Designing a minibinder against a bacterial histone-family DNA-binding protein

The target is a bacterial DNA-binding protein of the histone family, possibly a single domain of it. Its site is a largely hydrophobic surface spanning helices and strands, with charged residues around the edge.

Target sequence: MNKSELVKALADAHNLTQEEAKDMVNTFFDSIKDALEQGDRVEIRGFGSFKIKHYEGYKGRNPKTGEVVDVQPKRLPFFRAGKGLKEHLNK

Starting binder, 74 residues in three helices: SSEEEEEDDEEEWEEAMEEMEDEAIEAVLEEGGVGDFLIFMVFVLEKILKDYKSKKRKTIKKLYKMLKKLLKKS

Predicted structure:
């Protein structure tokens, strides 16, 4: 399920307009994006973490394809589900 | 074109951001439903409000209160 499908599901489940649900979801993820852009991580005890993964640059060959590459250093966001997420939701 | 390196980095960031969003949605919904995603949002916003000084603090707090009302009605 993607964000658009989540918006529709939230709207239907809680009698919200599509616009209300969209604003809710977007504001939520924007708050996380703001925290991550400042170099922090958002750890939610029992649920998971929103983090930045740091990749070092390299110049050489792609180990899977053998192609010559020039990969720049980068920072990418990711989410890691916590062990407690399953327990918290399933009880 | 090669002179668009900055745009390429920002595009990769936004793609990774969308992937992160989808991963979080899938993780919660795999274990529960849309109502459980509301619970997840409440906990995440609580953490952000507690540990973070955001420029959008009023907007985040307004959303947090609205989500809590939705949970109590459910």
């Amino acid at each position: 399920m993607n964000k658009s499908e989540l918006v529709k599901a939230l709207a239907d489940a809680h009698n919200l307009t599509q616009e209300e649900a969209k604003d809710m979801v977007n504001t939520f993820f924007d708050s996380i994006k703001d925290a991550l852009e400042q170099g922090d991580r958002v750890e939610i005890r029992g649920f998971g973490s929103f983090k930045i993964k740091h990749y070092e640059g390299y110049k050489g060959r792609n180990p899977k394809t053998g192609e010559v590459v020039d990969v720049q250093p980068k920072r990418l966001p990711f989410f890691r589900a916590g062990k407690g997420l399953k327990e918290h939701l399933n009880k | 074109s090669s002179e668009e390196e900055e745009e390429d980095d920002e595009e990769e960031w936004e793609e990774a951001m969308e992937e992160m969003e989808d991963e979080a949605i899938e993780a919660v919904l795999e274990e529960g439903g849309v109502g459980d995603f509301l619970i997840f949002m409440v906990f995440v916003l609580e953490k952000i409000l507690k540990d973070y000084k955001s420029k959008k603090r009023k907007t985040i707090k307004k959303l947090y209160k609205m989500l809590k009302k939705l949970l109590k009605k459910s």

All structures and effects on binding here are computed, not measured. Each variant is made from, and compared with, the best design so far, which I call the template. Residues are the binder's unless introduced as the target's.

1. With E21D/I39M/F43Y, binding holds steady in the model. The shorter D21 keeps the salt bridge to target K3, and Y43 still lies against target F47, while M39 gives up only a marginal contact. Preserved chemistry probably explains the tie, and the template stays.

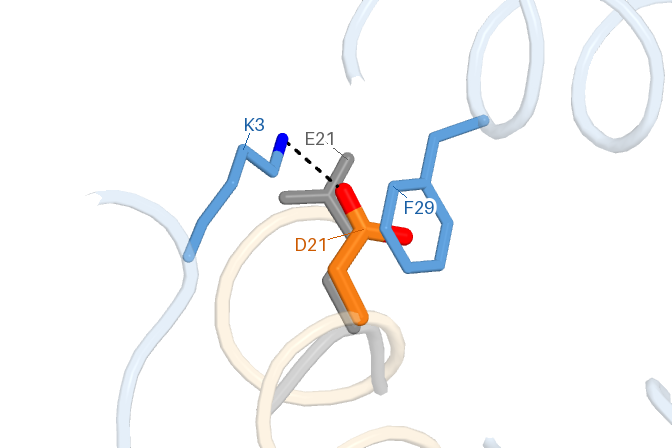
E21D beside target K3 and F29, with the old side chain gray, the new one orange and target residues blue. In every panel, a dashed line is a polar contact in that particular model; only those that persist from model to model count as bonds in the text.

2. The E21M/D22S/F40I variant's affinity is estimated to be lower than the template's. M21 cannot pair with target K3, and S22 leaves target N2. In helix 2, F40 spans target F28, F47, F50 and F79, whereas I40 reaches only F47. Either the lost charge pair or the lost ring could be responsible.

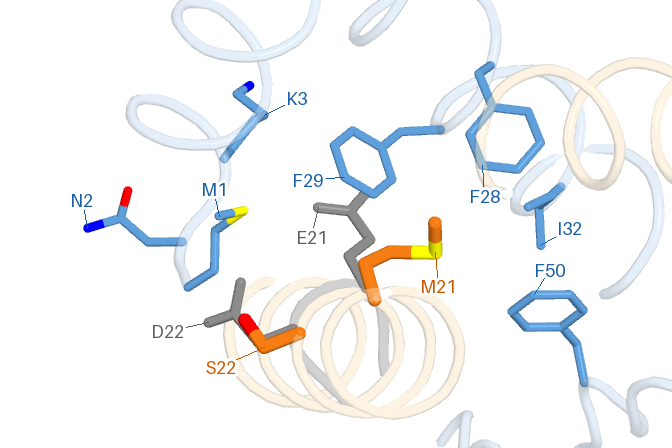
E21M/D22S with target M1, N2, K3 and F29.

3. V28I seems to enhance predicted affinity. This helix 1 side chain trades target L89 for target F47, and F40 gains contact with target I44. The extra carbon plausibly fills space beside the aromatic patch. V28I goes into the template.

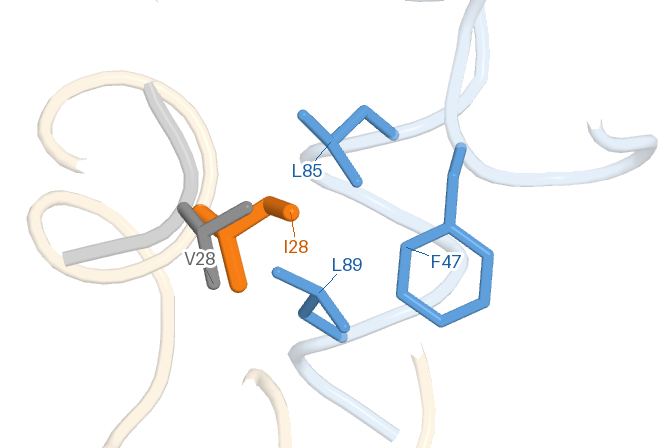
V28I among target F47, L85 and L89.

4. E14H/E23F/D36W/F40I is predicted to make a much poorer binder. F23 settles against target F79, but H14 loses the salt bridge to target K33 and W36 leaves target L89. I40 again retains only target F47, which makes removing the F40 ring a recurring suspect.

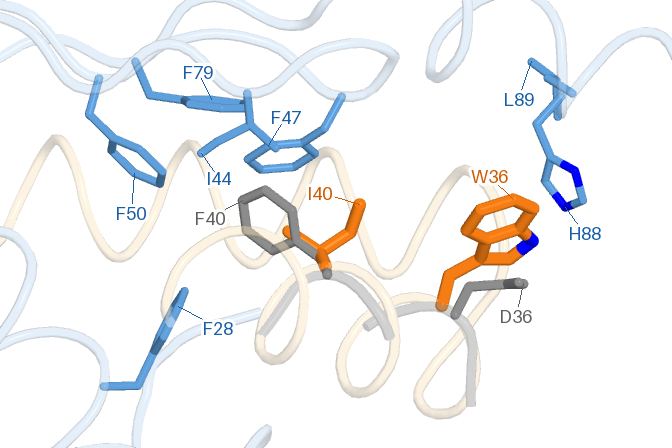
F40I/D36W with target F28, F47, F50, F79 and L89.

5. My guess from the modelling is that E12Y/E23H/Y52E leaves binding unchanged. Y12 keeps target L76 but loses the salt bridge to target K74, and loop residue 52 lets go of target A35, Q38, R41 and V42. A hydrogen bond from H23 to the backbone of target F79 may compensate. None is carried forward.

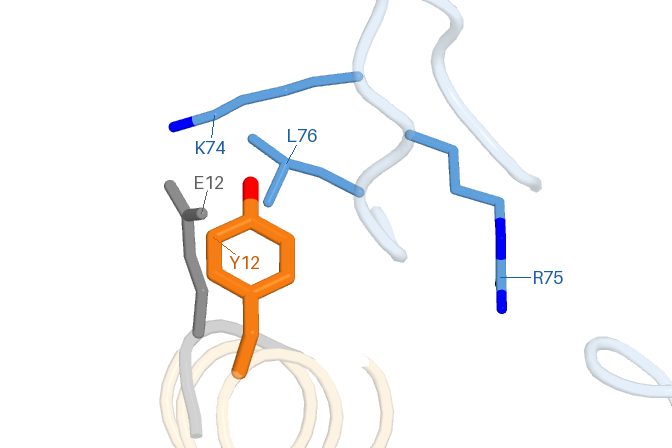
E12Y near target K74, R75 and L76.

6. After E5D/V34I/V44T/M66R, the binder is expected to bind tighter. I34 extends from target L10 to A9 and A13, so fuller coverage of that helix is a plausible cause. T44, similar in shape to valine, keeps target F28, I32 and I44. R66 still meets target M24, and D5 makes no lasting contact. All four join the template.

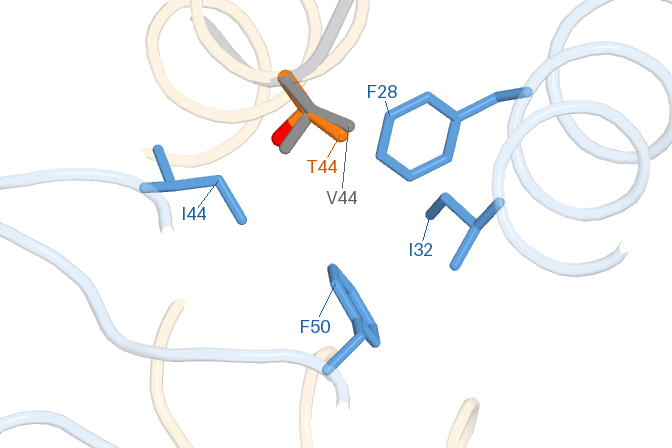
V44T with target F28, I32, I44 and F50.

7. With M41Q, modelled binding drops sharply. Both side chains touch target F28, but glutamine puts a polar amide on a greasy surface, probably shedding water without finding a hydrogen-bond partner. Elsewhere, E26 and E30 lose their hydrogen bonds to the backbone of target M1.

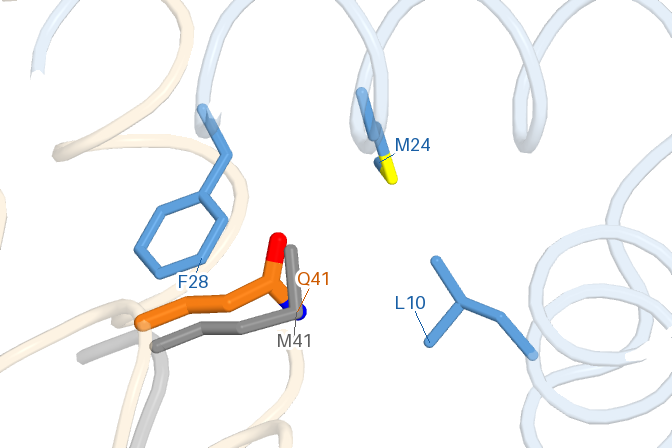
M41Q beside target L10, M24 and F28.

8. Affinity for M17Y/I28Y/E30Y/L63H is estimated to be far below the template's. Y17 keeps target K33 and P77, and Y28 adds target L85, but Y30 loses target M1. In helix 3, H63 exchanges target F28 for D23. Lost hydrophobic cover and crowding by the tyrosines are both possible causes.

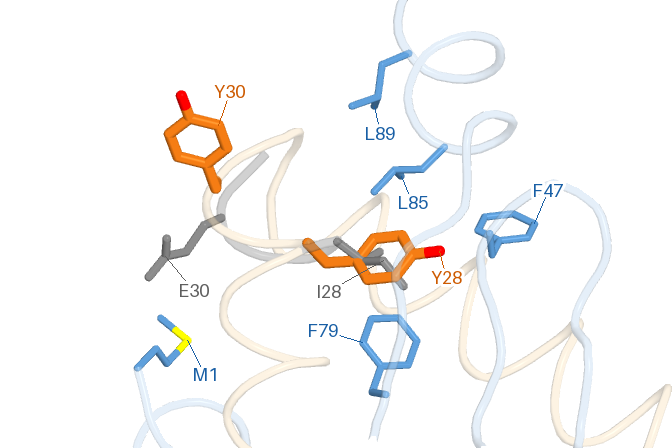
I28Y/E30Y with target M1, F47 and L85.

9. K53I/I60L/L70R seems to diminish computed affinity greatly. Position 53 loses its backbone hydrogen bond to target Q38, L60 only grazes target S31, and R70 pulls back from target H14. The loop and helix 3 appear to loosen together.

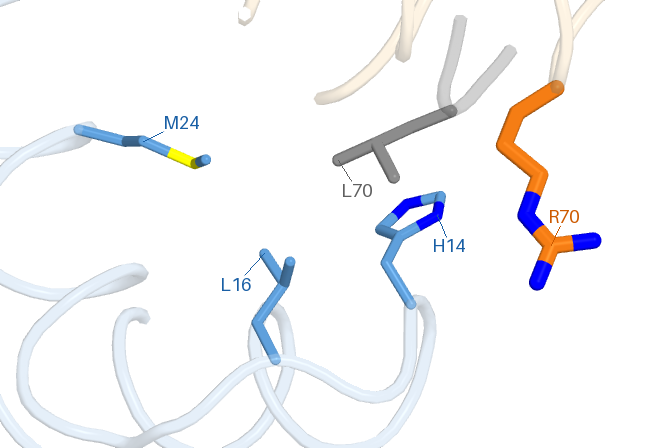
L70R near target H14, L16 and M24.

10. Against the template, W13F/A27L/F43A is predicted to give a better binder. L27 turns a glancing contact with target F79 into proper packing. F13 keeps target R75 and P77 while dropping I52 and L76, and A43 leaves target F47. E31 and D36 gain hydrogen bonds with target N90. These bonds and L27 may outweigh the losses, and all three mutations are kept.

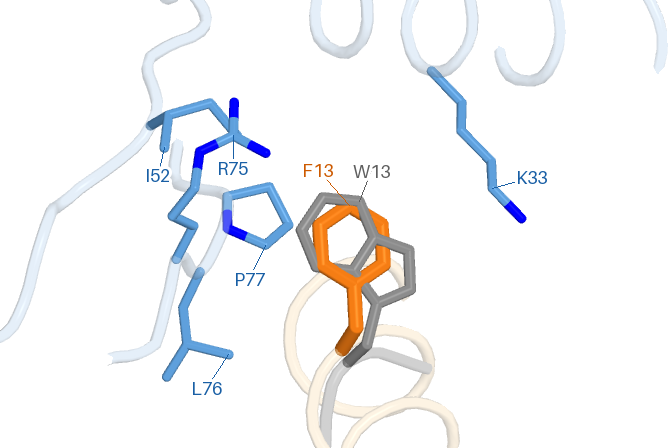
W13F with target I52, R75, L76 and P77.

11. Going by the prediction, E14Y/F37Y/F40W/Y52V weakens binding considerably. Y14 loses the salt bridge to target K33, Y37 swaps target F28 for M1, and V52 loses the hydrogen bond to target R41. W40 gains target F29 but gives up I44 and F79, suggesting that a larger ring fits this patch less well.

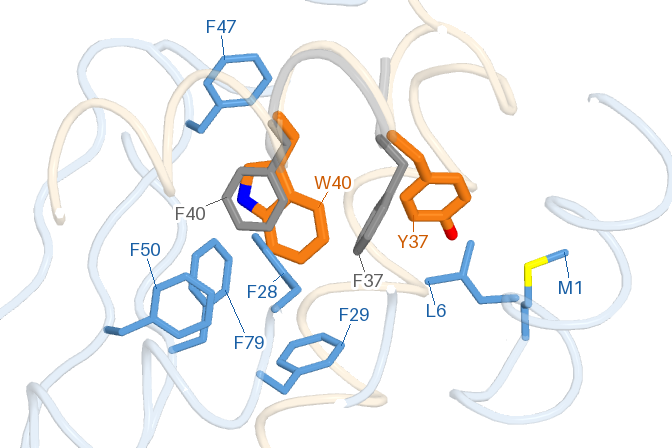
F40W/F37Y among target M1, L6, F28, F29 and F79.

12. After M20I/E21W/Y52E, the design is expected to bind much more loosely. I20 keeps its partners on the target strands, and E52 disengages as it does in variant 5, where that is tolerated. W21 adds target L6, V25 and F28 but sacrifices the salt bridge to target K3. Extra hydrophobic contact may be a poor substitute for that charge.

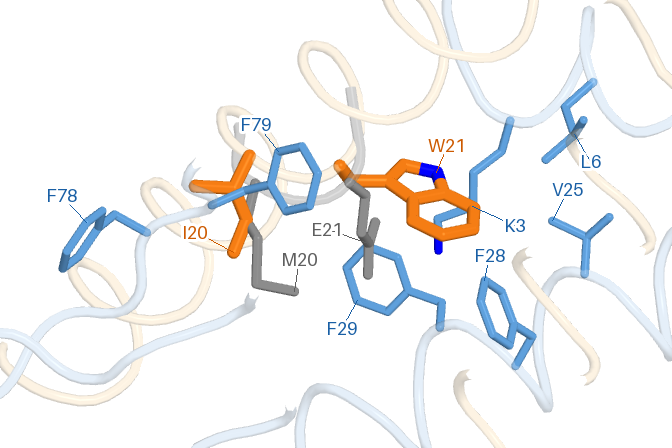
M20I/E21W with target K3, F28, F29, F78 and F79.

13. With E12D/E14K/L63F, binding drops in the model. D12 still pairs with target K74 but leaves L76, while F63 retains target M24, T27 and F28. K14 replaces the acid paired with target K33 by a like charge, a reasonable but unproven explanation.

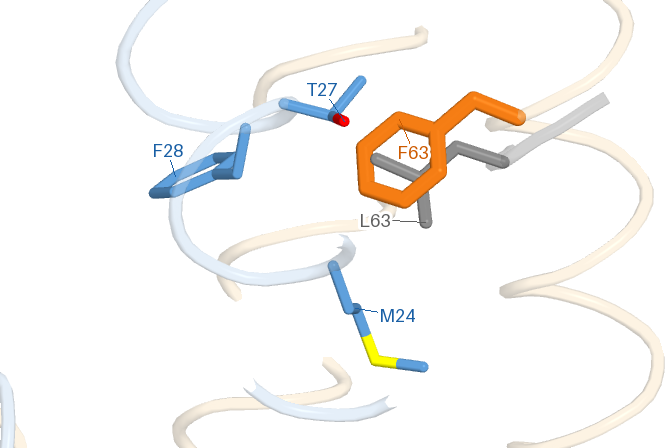
L63F against target M24, T27 and F28.

14. The L29A/L45A/R66M/L70I variant has a lower estimated affinity than the template. A29 hardly reaches target M1 and L6, A45 loses target F28, and M66 cannot keep the salt bridge that R66 now makes with target E20. I70 adds target L16, apparently too little in return.

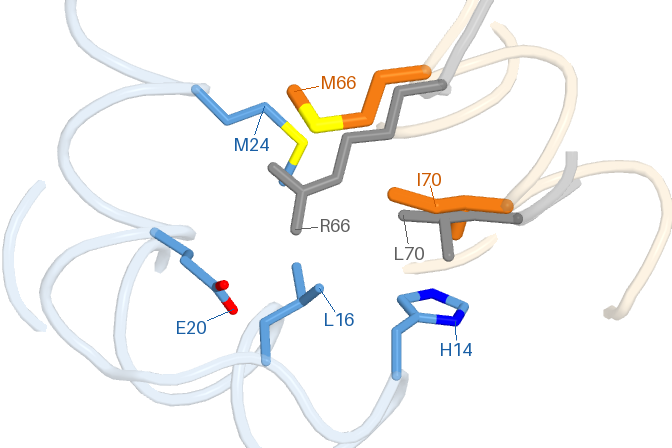
L70I/R66M with target H14, L16, E20 and M24.

15. E12K/A24P/L29I appears to cut predicted affinity severely. K12 loses target K74 and L76, P24 loses target F50, and I29 keeps target M1 and L6. Proline lacks the backbone NH that a helix needs and may distort helix 1, which would fit F13 and A16 both leaving target P77.

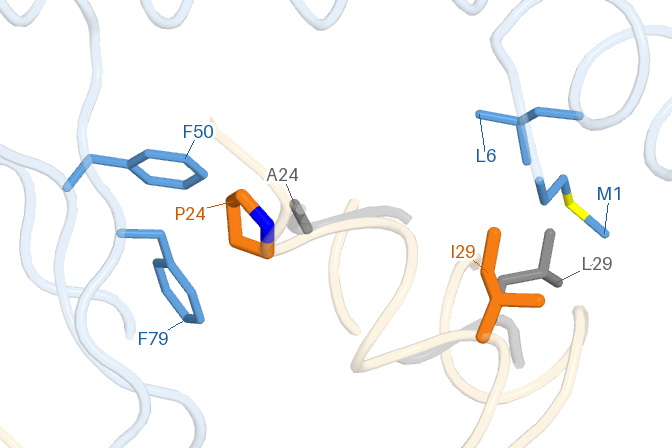
L29I/A24P beside target M1, L6, F50 and F79.

16. My reading of the model is that T44I weakens binding a great deal. Isoleucine keeps target F28, I32 and I44 and adds F50, yet binder I28 loses target F47. Since both valine and threonine fit here, I suspect the extra carbon overfills the space.

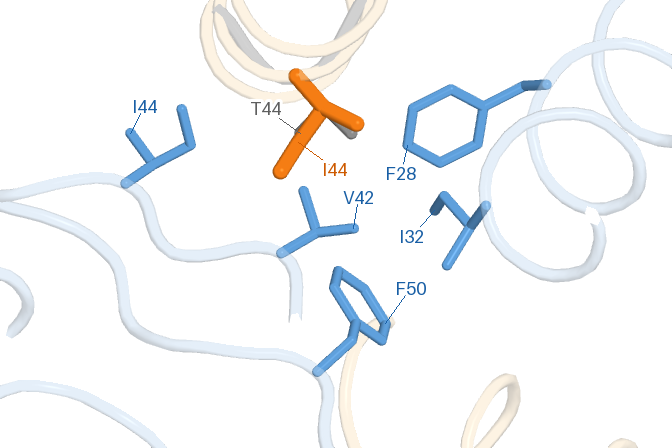
T44I among target F28, I32, V42, I44 and F50.

17. After M17Y/F40W/L63Y, binding is expected to be far looser. Y17 hydrogen-bonds to the backbone of target F29, and Y63 to target D23. However, W40 loses target F28, F50 and F79, and Y63 also leaves target F28. The new polar contacts probably cannot repay that lost packing.

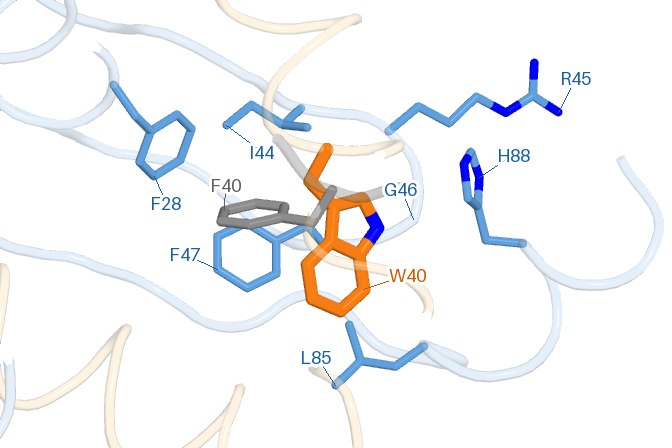
F40W with target F28, I44 and F47.

18. A16K/M17W/E21I/I60N is predicted to leave a far poorer binder. K16 stays on target L76 and P77, W17 spreads onto target F29, I32 and L36, and N60 moves from target S31 to a hydrogen bond with D34. I21 loses the salt bridge to target K3, and the bonds to target N90 disappear, either of which may contribute.

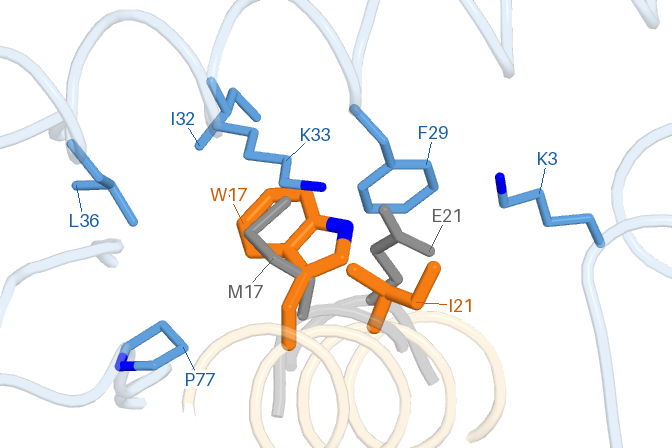
M17W/E21I near target K3, F29, I32, K33 and L36.

The best design is variant 10, which carries E5D/W13F/A27L/V28I/V34I/F43A/V44T/M66R. It is predicted to bind far better than the start, and its interface is modelled with confidence.

Final sequence: SSEEDEEDDEEEFEEAMEEMEDEAIELILEEGGIGDFLIFMVATLEKILKDYKSKKRKTIKKLYKRLKKLLKKS

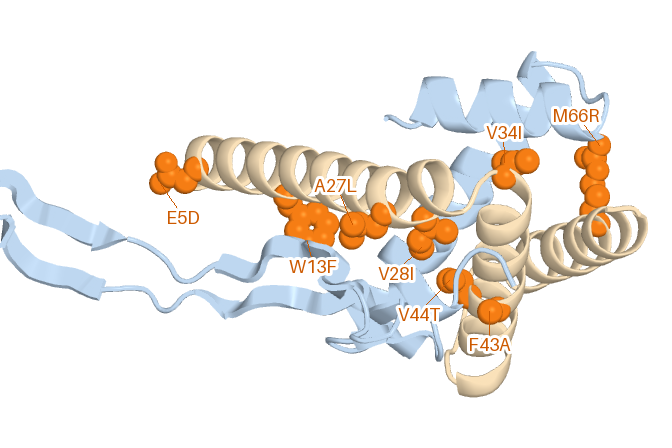
The final complex, with the target pale blue, the binder pale orange and side chains that differ from the start as orange spheres.

The predictions favor closely fitted hydrophobic side chains over target F28, F47, F50 and F79. Single mutations give the firmest guidance: isoleucine over valine at binder position 28, methionine over glutamine at 41, and threonine over isoleucine at 44. Combined mutations suggest keeping phenylalanine at 40, where every smaller or larger replacement accompanies a predicted loss, supported by L27, I34, F37, L45 and L63.

Around that core, the models favor an acid at 21 for target K3, and perhaps E14 for target K33 and R66 for target E20. The E12 salt bridge and the Y52 contacts look more negotiable. The things to avoid are an amide at 41, extra bulk at 40 or 44, and probably proline within helix 1. A side chain that touches more of the target does not necessarily improve predicted binding.